The target is an archaeal GNAT family N-acetyltransferase.

Target sequence: MSLAIEPARDELALVRRLLAANGLPHADVHDKPQAFHLIHRADELVGAAGLEIHDPHALLRSLVFRPRHRGHGHGTEICRRLERRAQTQDVQTMYLLTTTAAGFFRQRGYEVIKRTAAPAAIQRTSEFSKLCPASATCMAKPLDSSSTNRGR

Starting minibinder sequence: NEKEEKRKRIVKTFMDMVTFILGVDKDSEEYKELKEFAEEFYEKNEEKFTKENLEKMLDEALEEMKKLLEKLRKKRQ

Structure prediction before any mutation:
């Protein structure tokens, strides 16, 4: 059964509560109504994810799944689809902060960088400047708008 | 109609919190009973579900559903 990724639309209050329940930054959700998505499998809510476009860059944030839905390749599929969405908007590089999932993102082609090496627009986001702990690892992945190099 | 669509949307939001936050299995008896509670909660408070009050009402509903869930689990044991 494939995953459905849909804009949260009028469900931002739900998104906020899902993120809060999982210990993720959530104070700015209502300020960014177009960034958040709900993820369903069949009609069951299984996760959430955020994609902030800061042309020509993007920030992947708030990727979370219910515990029983973790470890099924869902994170990989959602990352791929959000990266492709960013590519169609001419985003050149995806950035993220993570405290626990650096290994997962490295397997997805992300590399650790210093936070100060991120573009100013990314550094000014609420995630980078206020909400995520200083201990979070900053990672980046170049996106190719015409690449035929698909991961295995 | 618009009233029924709003009701369905809010009740779905409640039940997403039940499964995602409270960890209740969609196929469980607790889920069914919490859904009945959620529908009653919406009906009793329909006029309070405004854009300004939505977060307060979601928090109130979640707390009540959590209390009900605890009672349901104790009765089964």

All structures here are computer models, so every effect on binding is a prediction, not a measurement.

## Mutant 1

Q: What do R9K, F20L and G23D do to the starting binder?

A: Together they are expected to enhance affinity. Loop residue G23 only grazed target R66, whereas D23 forms salt bridges with target R66 and R68, rests against P67 and hydrogen-bonds to the R68 backbone. In helix 1, L20 keeps the phenylalanine's contacts with target L18, L45, V46, G47 and R66 and adds L14, while K9 makes no lasting contact. Placing an acid between arginines is the likeliest benefit, though it is not tested alone. This mutant becomes the parent.

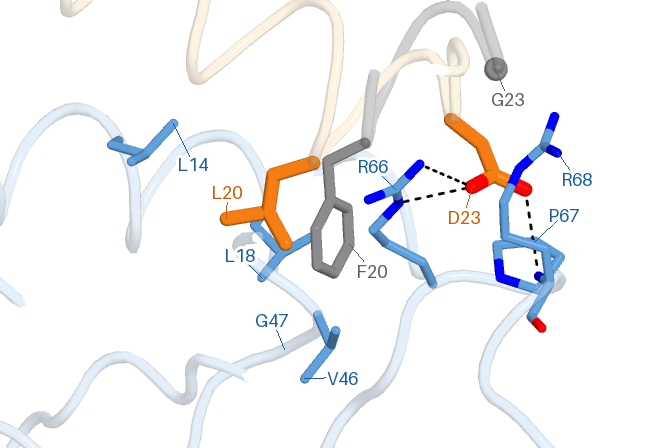
F20L and G23D near target L14, L18, R66 and R68, with old side chains gray, new ones orange and target residues blue. These views use one predicted model apiece and draw its polar contacts as dashes; the discussion ignores those that don't recur across predictions.

## Mutant 2

Q: How does the parent respond to T19D, D23G and E55D?

A: It is predicted to bind far more weakly, and no reliable complex emerges. In the parent, T19 hydrogen-bonds to target R66 through a backbone contact, and E55 in helix 3 pairs with target R16 and R17. Glycine removes the charge at 23, and the shorter D55 may fall short of its partners. The starting binder docked with G23, so that reversal may not be the whole explanation.

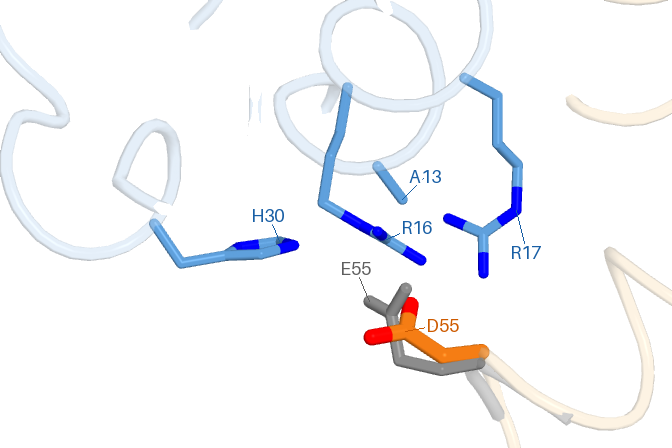
E55D laid onto the parent's pose, near target A13, R16, R17 and H30.

## Mutant 3

Q: What follows from T19I, K35E and L54Y?

A: The predicted effect is positive. I19 keeps the backbone hydrogen bond with target R66 and also leans against that residue, whose long hydrocarbon stem can suit a nonpolar neighbor. Y54 brushes target A13, which the leucine did not, and position 35 in helix 2 has no persistent contact either way. These modest changes do not show which replacement matters, and all three pass into the new parent.

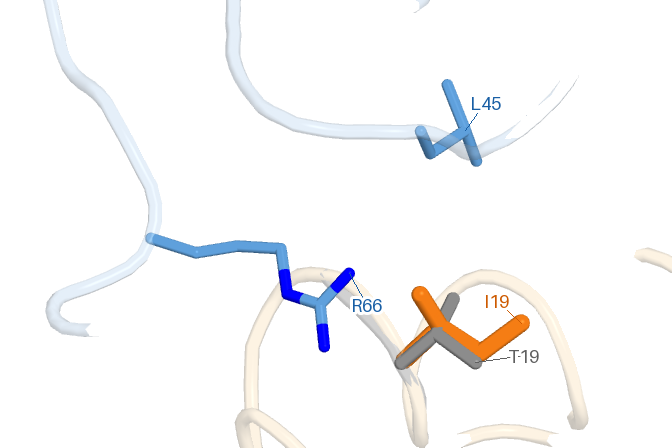
T19I beside target L45 and R66.

## Mutant 4

Q: What happens with D23E, D25T and Y54A?

A: The combination is predicted to be very damaging, leaving the binder without a dependable placement. The parent's D25 lightly contacts target R66 and R68, and Y54 only skims target A13. Glutamate preserves the charge at 23 but is longer, which may spoil the close fit to the target's R68 backbone. Losing the neighboring acid at 25 could also contribute.

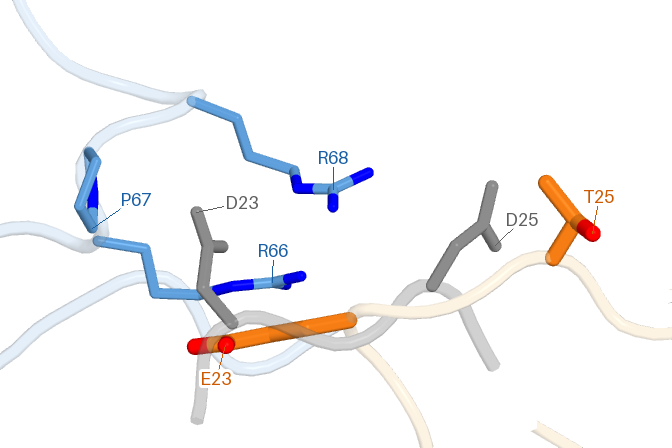
D23E and D25T laid onto the parent's pose, near target R66, P67 and R68.

## Mutant 5

Q: How do K9D, D16Q, D23R and E55Q affect binding?

A: They are expected to reduce affinity sharply, and the modelled complex is uncertain. Parent residues K9, D23 and E55 form salt bridges with target D10, R66/R68 and R16/R17, respectively. Reversing the first two charges probably turns attraction into repulsion, and Q55 is neutral. Q16 removes an acid lying close to target E11, but any benefit is hidden.

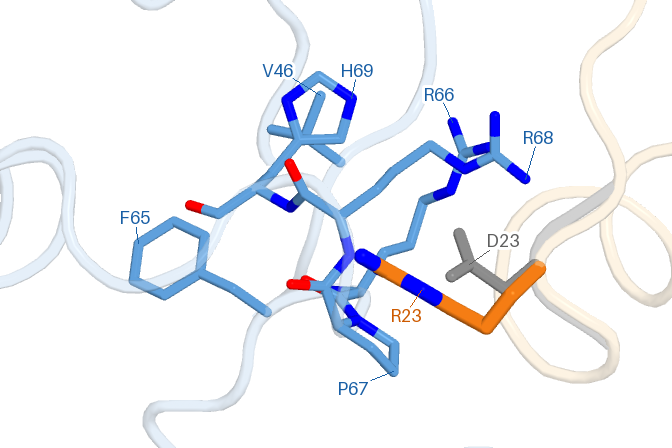
D23R laid onto the parent's pose, near target R66, P67 and R68.

## Mutant 6

Q: What is the effect of K9H, M17V, D23S and K26N?

A: This mutant is expected to be a much weaker binder, with no convincing docked position. Serine cannot reproduce D23's salt bridges, and a mostly neutral histidine is a poor substitute for K9 opposite target D10. Valine may also lack the reach that lets M17 touch target L14. K26 had only a glancing contact with target D43.

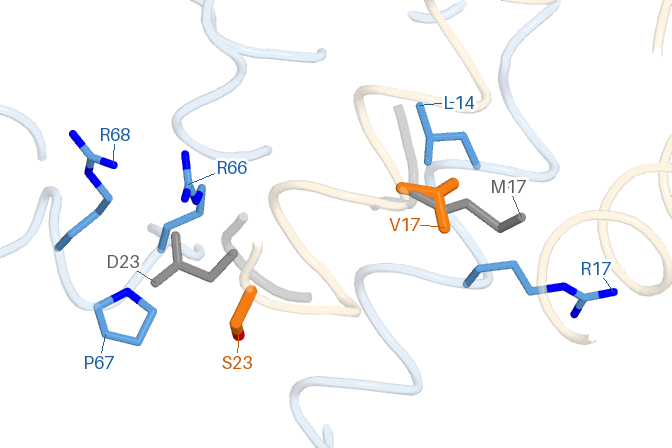
D23S and M17V near target L14, R17, R66 and R68.

## Mutant 7

Q: What comes of N1S, M15Q, D16K and R73Y?

A: The mutant is predicted to bind more tightly. In helix 1, D16 sat near target E11, a like charge. K16 forms a salt bridge with it and still lies against target L14 and L45. Likewise, R73 in helix 3 was close to target R68, which the neutral Y73 merely brushes. Positions 1 and 15 make no sustained contact before or after. Better charge matching plausibly outweighs some lost packing at binder I19, L20 and E55. All four replacements are kept in the new parent.

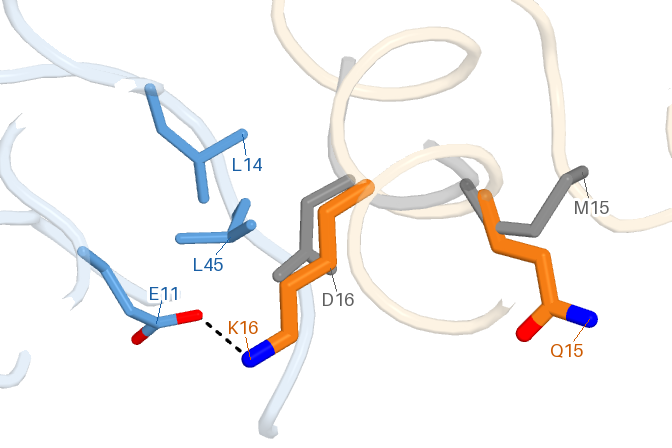
D16K and M15Q, shown with target E11, L14 and L45.

## Mutant 8

Q: How does the binder fare with I19T, D23K and D59Q?

A: The predicted effect is strongly negative, and the binder cannot be placed with confidence. K23 would bring a positive charge to target R66 and R68, while Q59 gives up the helix 3 salt bridge with target R17. T19 made the same backbone bond as I19 in earlier designs, so the charge changes are the stronger suspects.

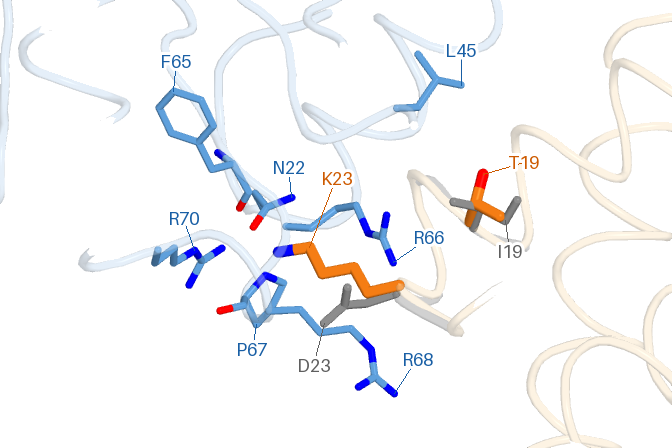
D23K and I19T laid onto the parent's pose, near target L45, R66 and R68.

## Mutant 9

Q: What do K16W, E55K and L58K bring?

A: They are expected to reduce affinity greatly, and no trustworthy complex forms. In the parent, E55 pairs with target R17 and L58 rests against it, so lysines here would crowd that arginine with like charges. Tryptophan also cannot maintain K16's salt bridge with target E11.

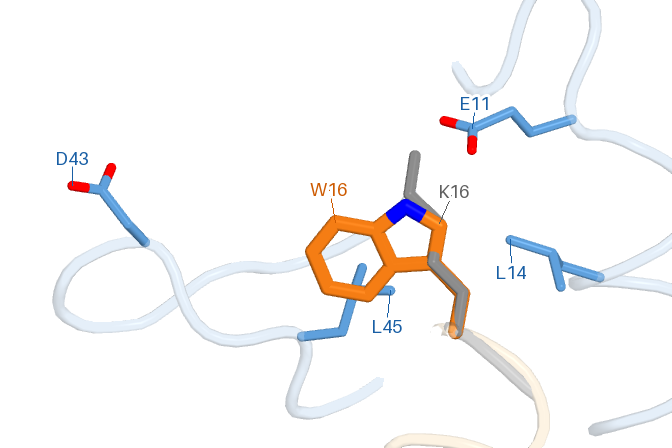
K16W laid onto the parent's pose, near target E11, L14, D43 and L45.

## Mutant 10

Q: What results from D23N, V24A and E55D?

A: Binding is predicted to be far weaker, with the docking unresolved. Asparagine has nearly the shape of D23 but lacks the charge to pair with target R66 and R68. D55 keeps its charge but has less reach toward target R17. V24's backbone hydrogen bond with target R66 could in principle survive with alanine.

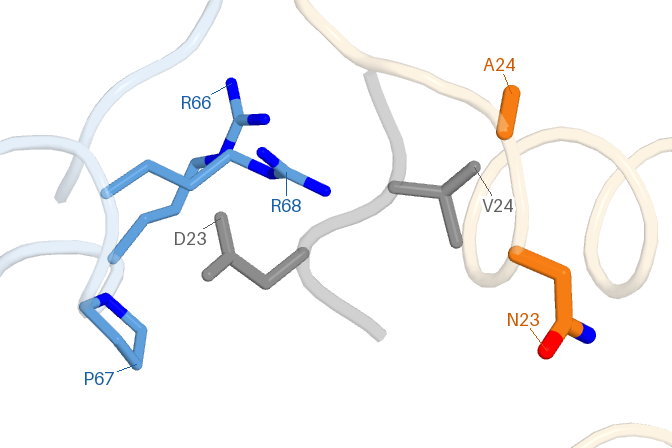
D23N and V24A laid onto the parent's pose, beside target R66, P67 and R68.

## Mutant 11

Q: How do M17F, I21V, D23F and L62I play out?

A: This set is predicted to be highly damaging and yields no credible binding arrangement. F23 puts a bulky, uncharged ring where aspartate made salt bridges and hydrogen bonds. V21 trims a side chain that nestles against target R17 and L18. The parent's M17 and L62 make only marginal contacts, which say little about their replacements.

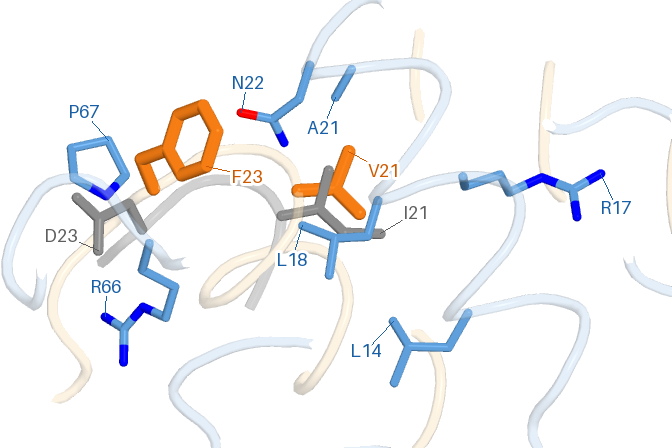
D23F and I21V near target R17, L18, A21 and R66.

## Mutant 12

Q: What happens when K16W, L20F and D25W are combined?

A: A much weaker binder is expected, although it still docks. W16 retains contact with target L14 and L45 and reaches H40, but loses the E11 salt bridge. F20 adds target V46 and V64 to the leucine's contacts, and W25 lies against target R68, which D25 only grazed. Meanwhile, binder D23 loses its hydrogen bond to the R68 backbone. The added bulk apparently cannot make up for the lost polar interactions.

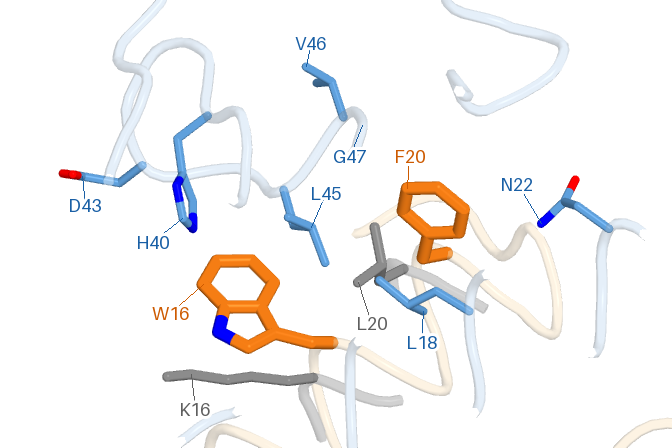
L20F and K16W near target L18, H40, L45 and V46.

## Mutant 13

Q: What is the outcome of I19D, E55Q and L58Y?

A: Affinity is expected to fall steeply, and the model finds no reliable placement. Q55 cannot form the parent's salt bridge with target R17, and Y58 may be too large for the leucine's spot against that arginine. D19 might seem suited to target R66, but I19 bonds there through a backbone contact, and an acid at this position may unsettle the helix.

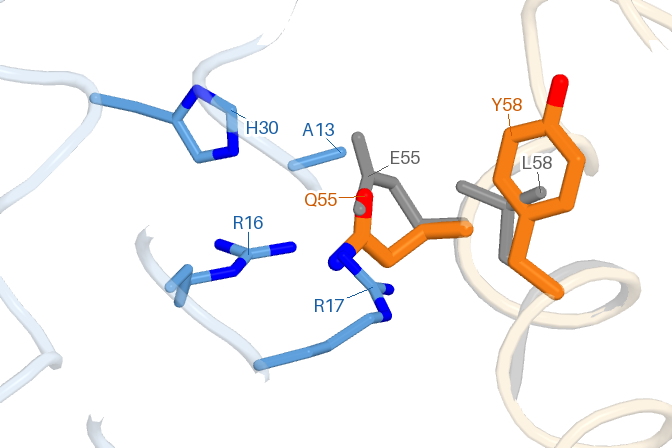
E55Q and L58Y laid onto the parent's pose, near target A13, R16, R17 and H30.

## Mutant 14

Q: What do V24T, E55Q, L58N and Y73F change?

A: Their predicted effect is strongly negative, and the binder shifts on the target. Q55 and N58 no longer hold target R17, and F73 loses the slight contact with target R68. T24 only skims target A21, and the backbone bonds from binder positions 19 and 24 to target R66 disappear. This suggests that the grip of helix 3 helps position the rest of the binder.

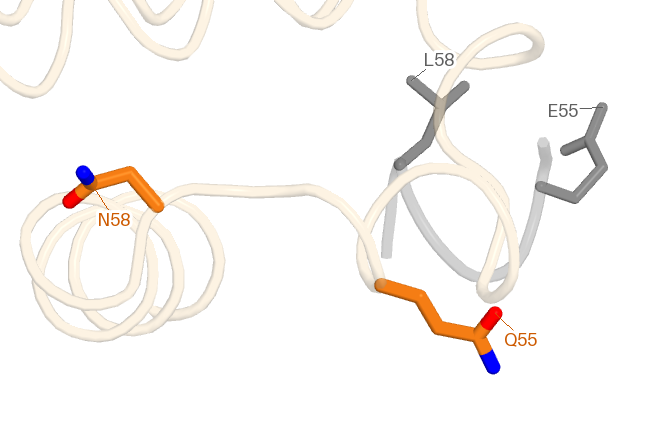
E55Q and L58N, with the parent laid onto the new pose and no target residue close enough to draw.

## Mutant 15

Q: How does the parent take D23T, D59P and L62F?

A: It is predicted to bind much more weakly, without a well-defined complex. T23 removes the charge facing target R66 and R68, and P59 removes an acid facing target R17. Proline may also distort helix 3. F62 enlarges a residue that only fringed target R17, with unclear consequences.

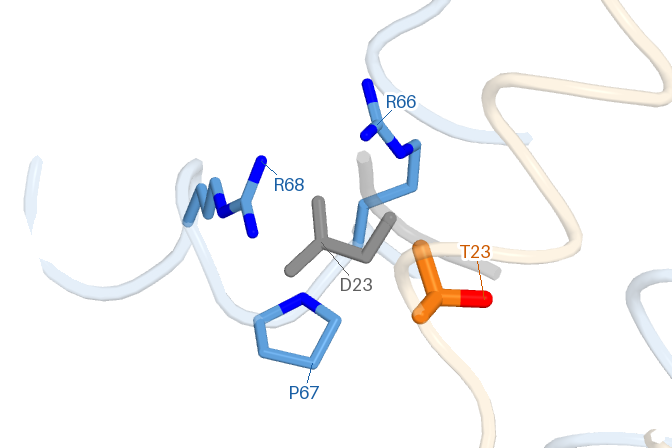
D23T beside target R66, P67 and R68.

## Mutant 16

Q: What do K9R, M17L, I19L and D25N do?

A: They are predicted to be very damaging, though the complex persists. R9 only grazes target D10, where K9 made a salt bridge, and N25 loses both its charge and its faint contact with target R66. L17 settles against target L14 more firmly than methionine did, and L19 keeps the backbone bond to target R66. Weaker charge pairing may contribute, but the contacts do not fully explain so large a drop.

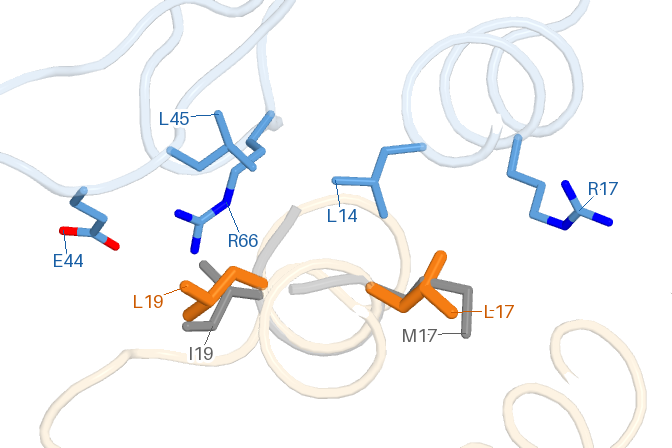
I19L and M17L near target L14, R17, L45 and R66.

## Mutant 17

Q: What is the effect of S1N, K16R, I19T and E60I?

A: The mutant is expected to be a weaker binder. R16 preserves the salt bridge with target E11 and the contacts with L14 and L45, but does not lie against E11 as lysine did. T19 keeps the backbone bond to target R66, and positions 1 and 60 have no lasting contact before or after. These small differences leave the cause unclear.

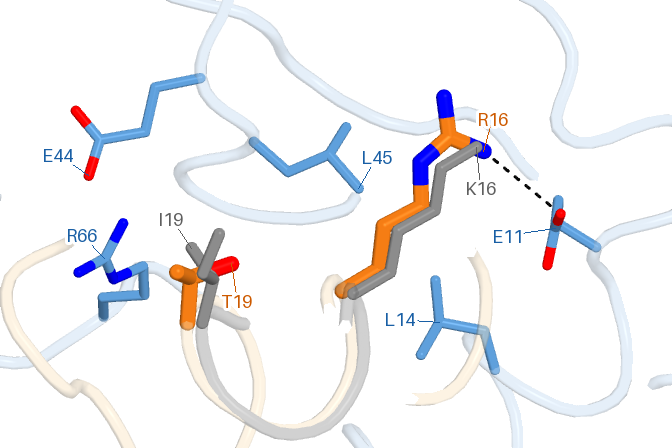
K16R and I19T near target E11, L14, L45 and R66.

## The resulting design

Mutant 7 is the best overall and is predicted to bind far more tightly than the starting design, with a confidently modelled interface. It carries N1S, R9K, M15Q, D16K, T19I, F20L, G23D, K35E, L54Y and R73Y.

Final sequence: SEKEEKRKKIVKTFQKMVILILDVDKDSEEYKELEEFAEEFYEKNEEKFTKENYEKMLDEALEEMKKLLEKLYKKRQ

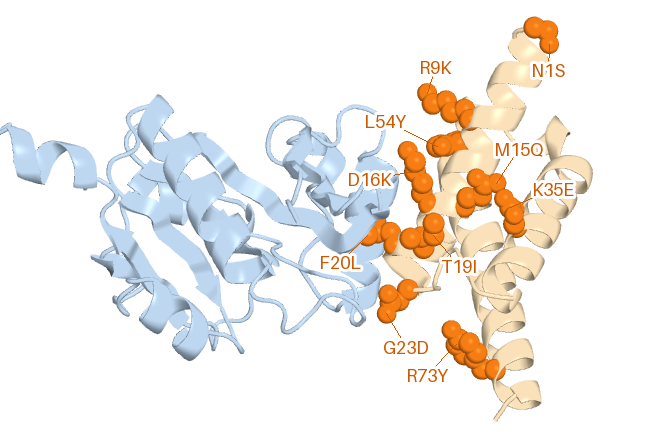
The final complex, with the target pale blue, the binder pale orange and side chains that differ from the start as orange spheres.

## What this target wants

The predictions favor a nonpolar center surrounded by matched charges, though no replacement is tested alone. At the center, binder L20 covers target L18, L45, G47 and R66, and I21 meets target R17 and L18. Isoleucine is favored at 19, which joins V24 in backbone hydrogen bonding with target R66.

Around this center, the models favor aspartate at binder position 23 for target R66 and R68. Every mutant that replaces D23, even with glutamate or asparagine, is predicted to bind far more weakly. Target R17 is best served by the acids E55 and D59 with nonpolar L58 alongside, and the target's acidic D10 and E11 by lysines at 9 and 16.

The predictions argue against like charges facing these sites, neutralizing or shortening the acids, proline in helix 3, and trading salt bridges for aromatic bulk.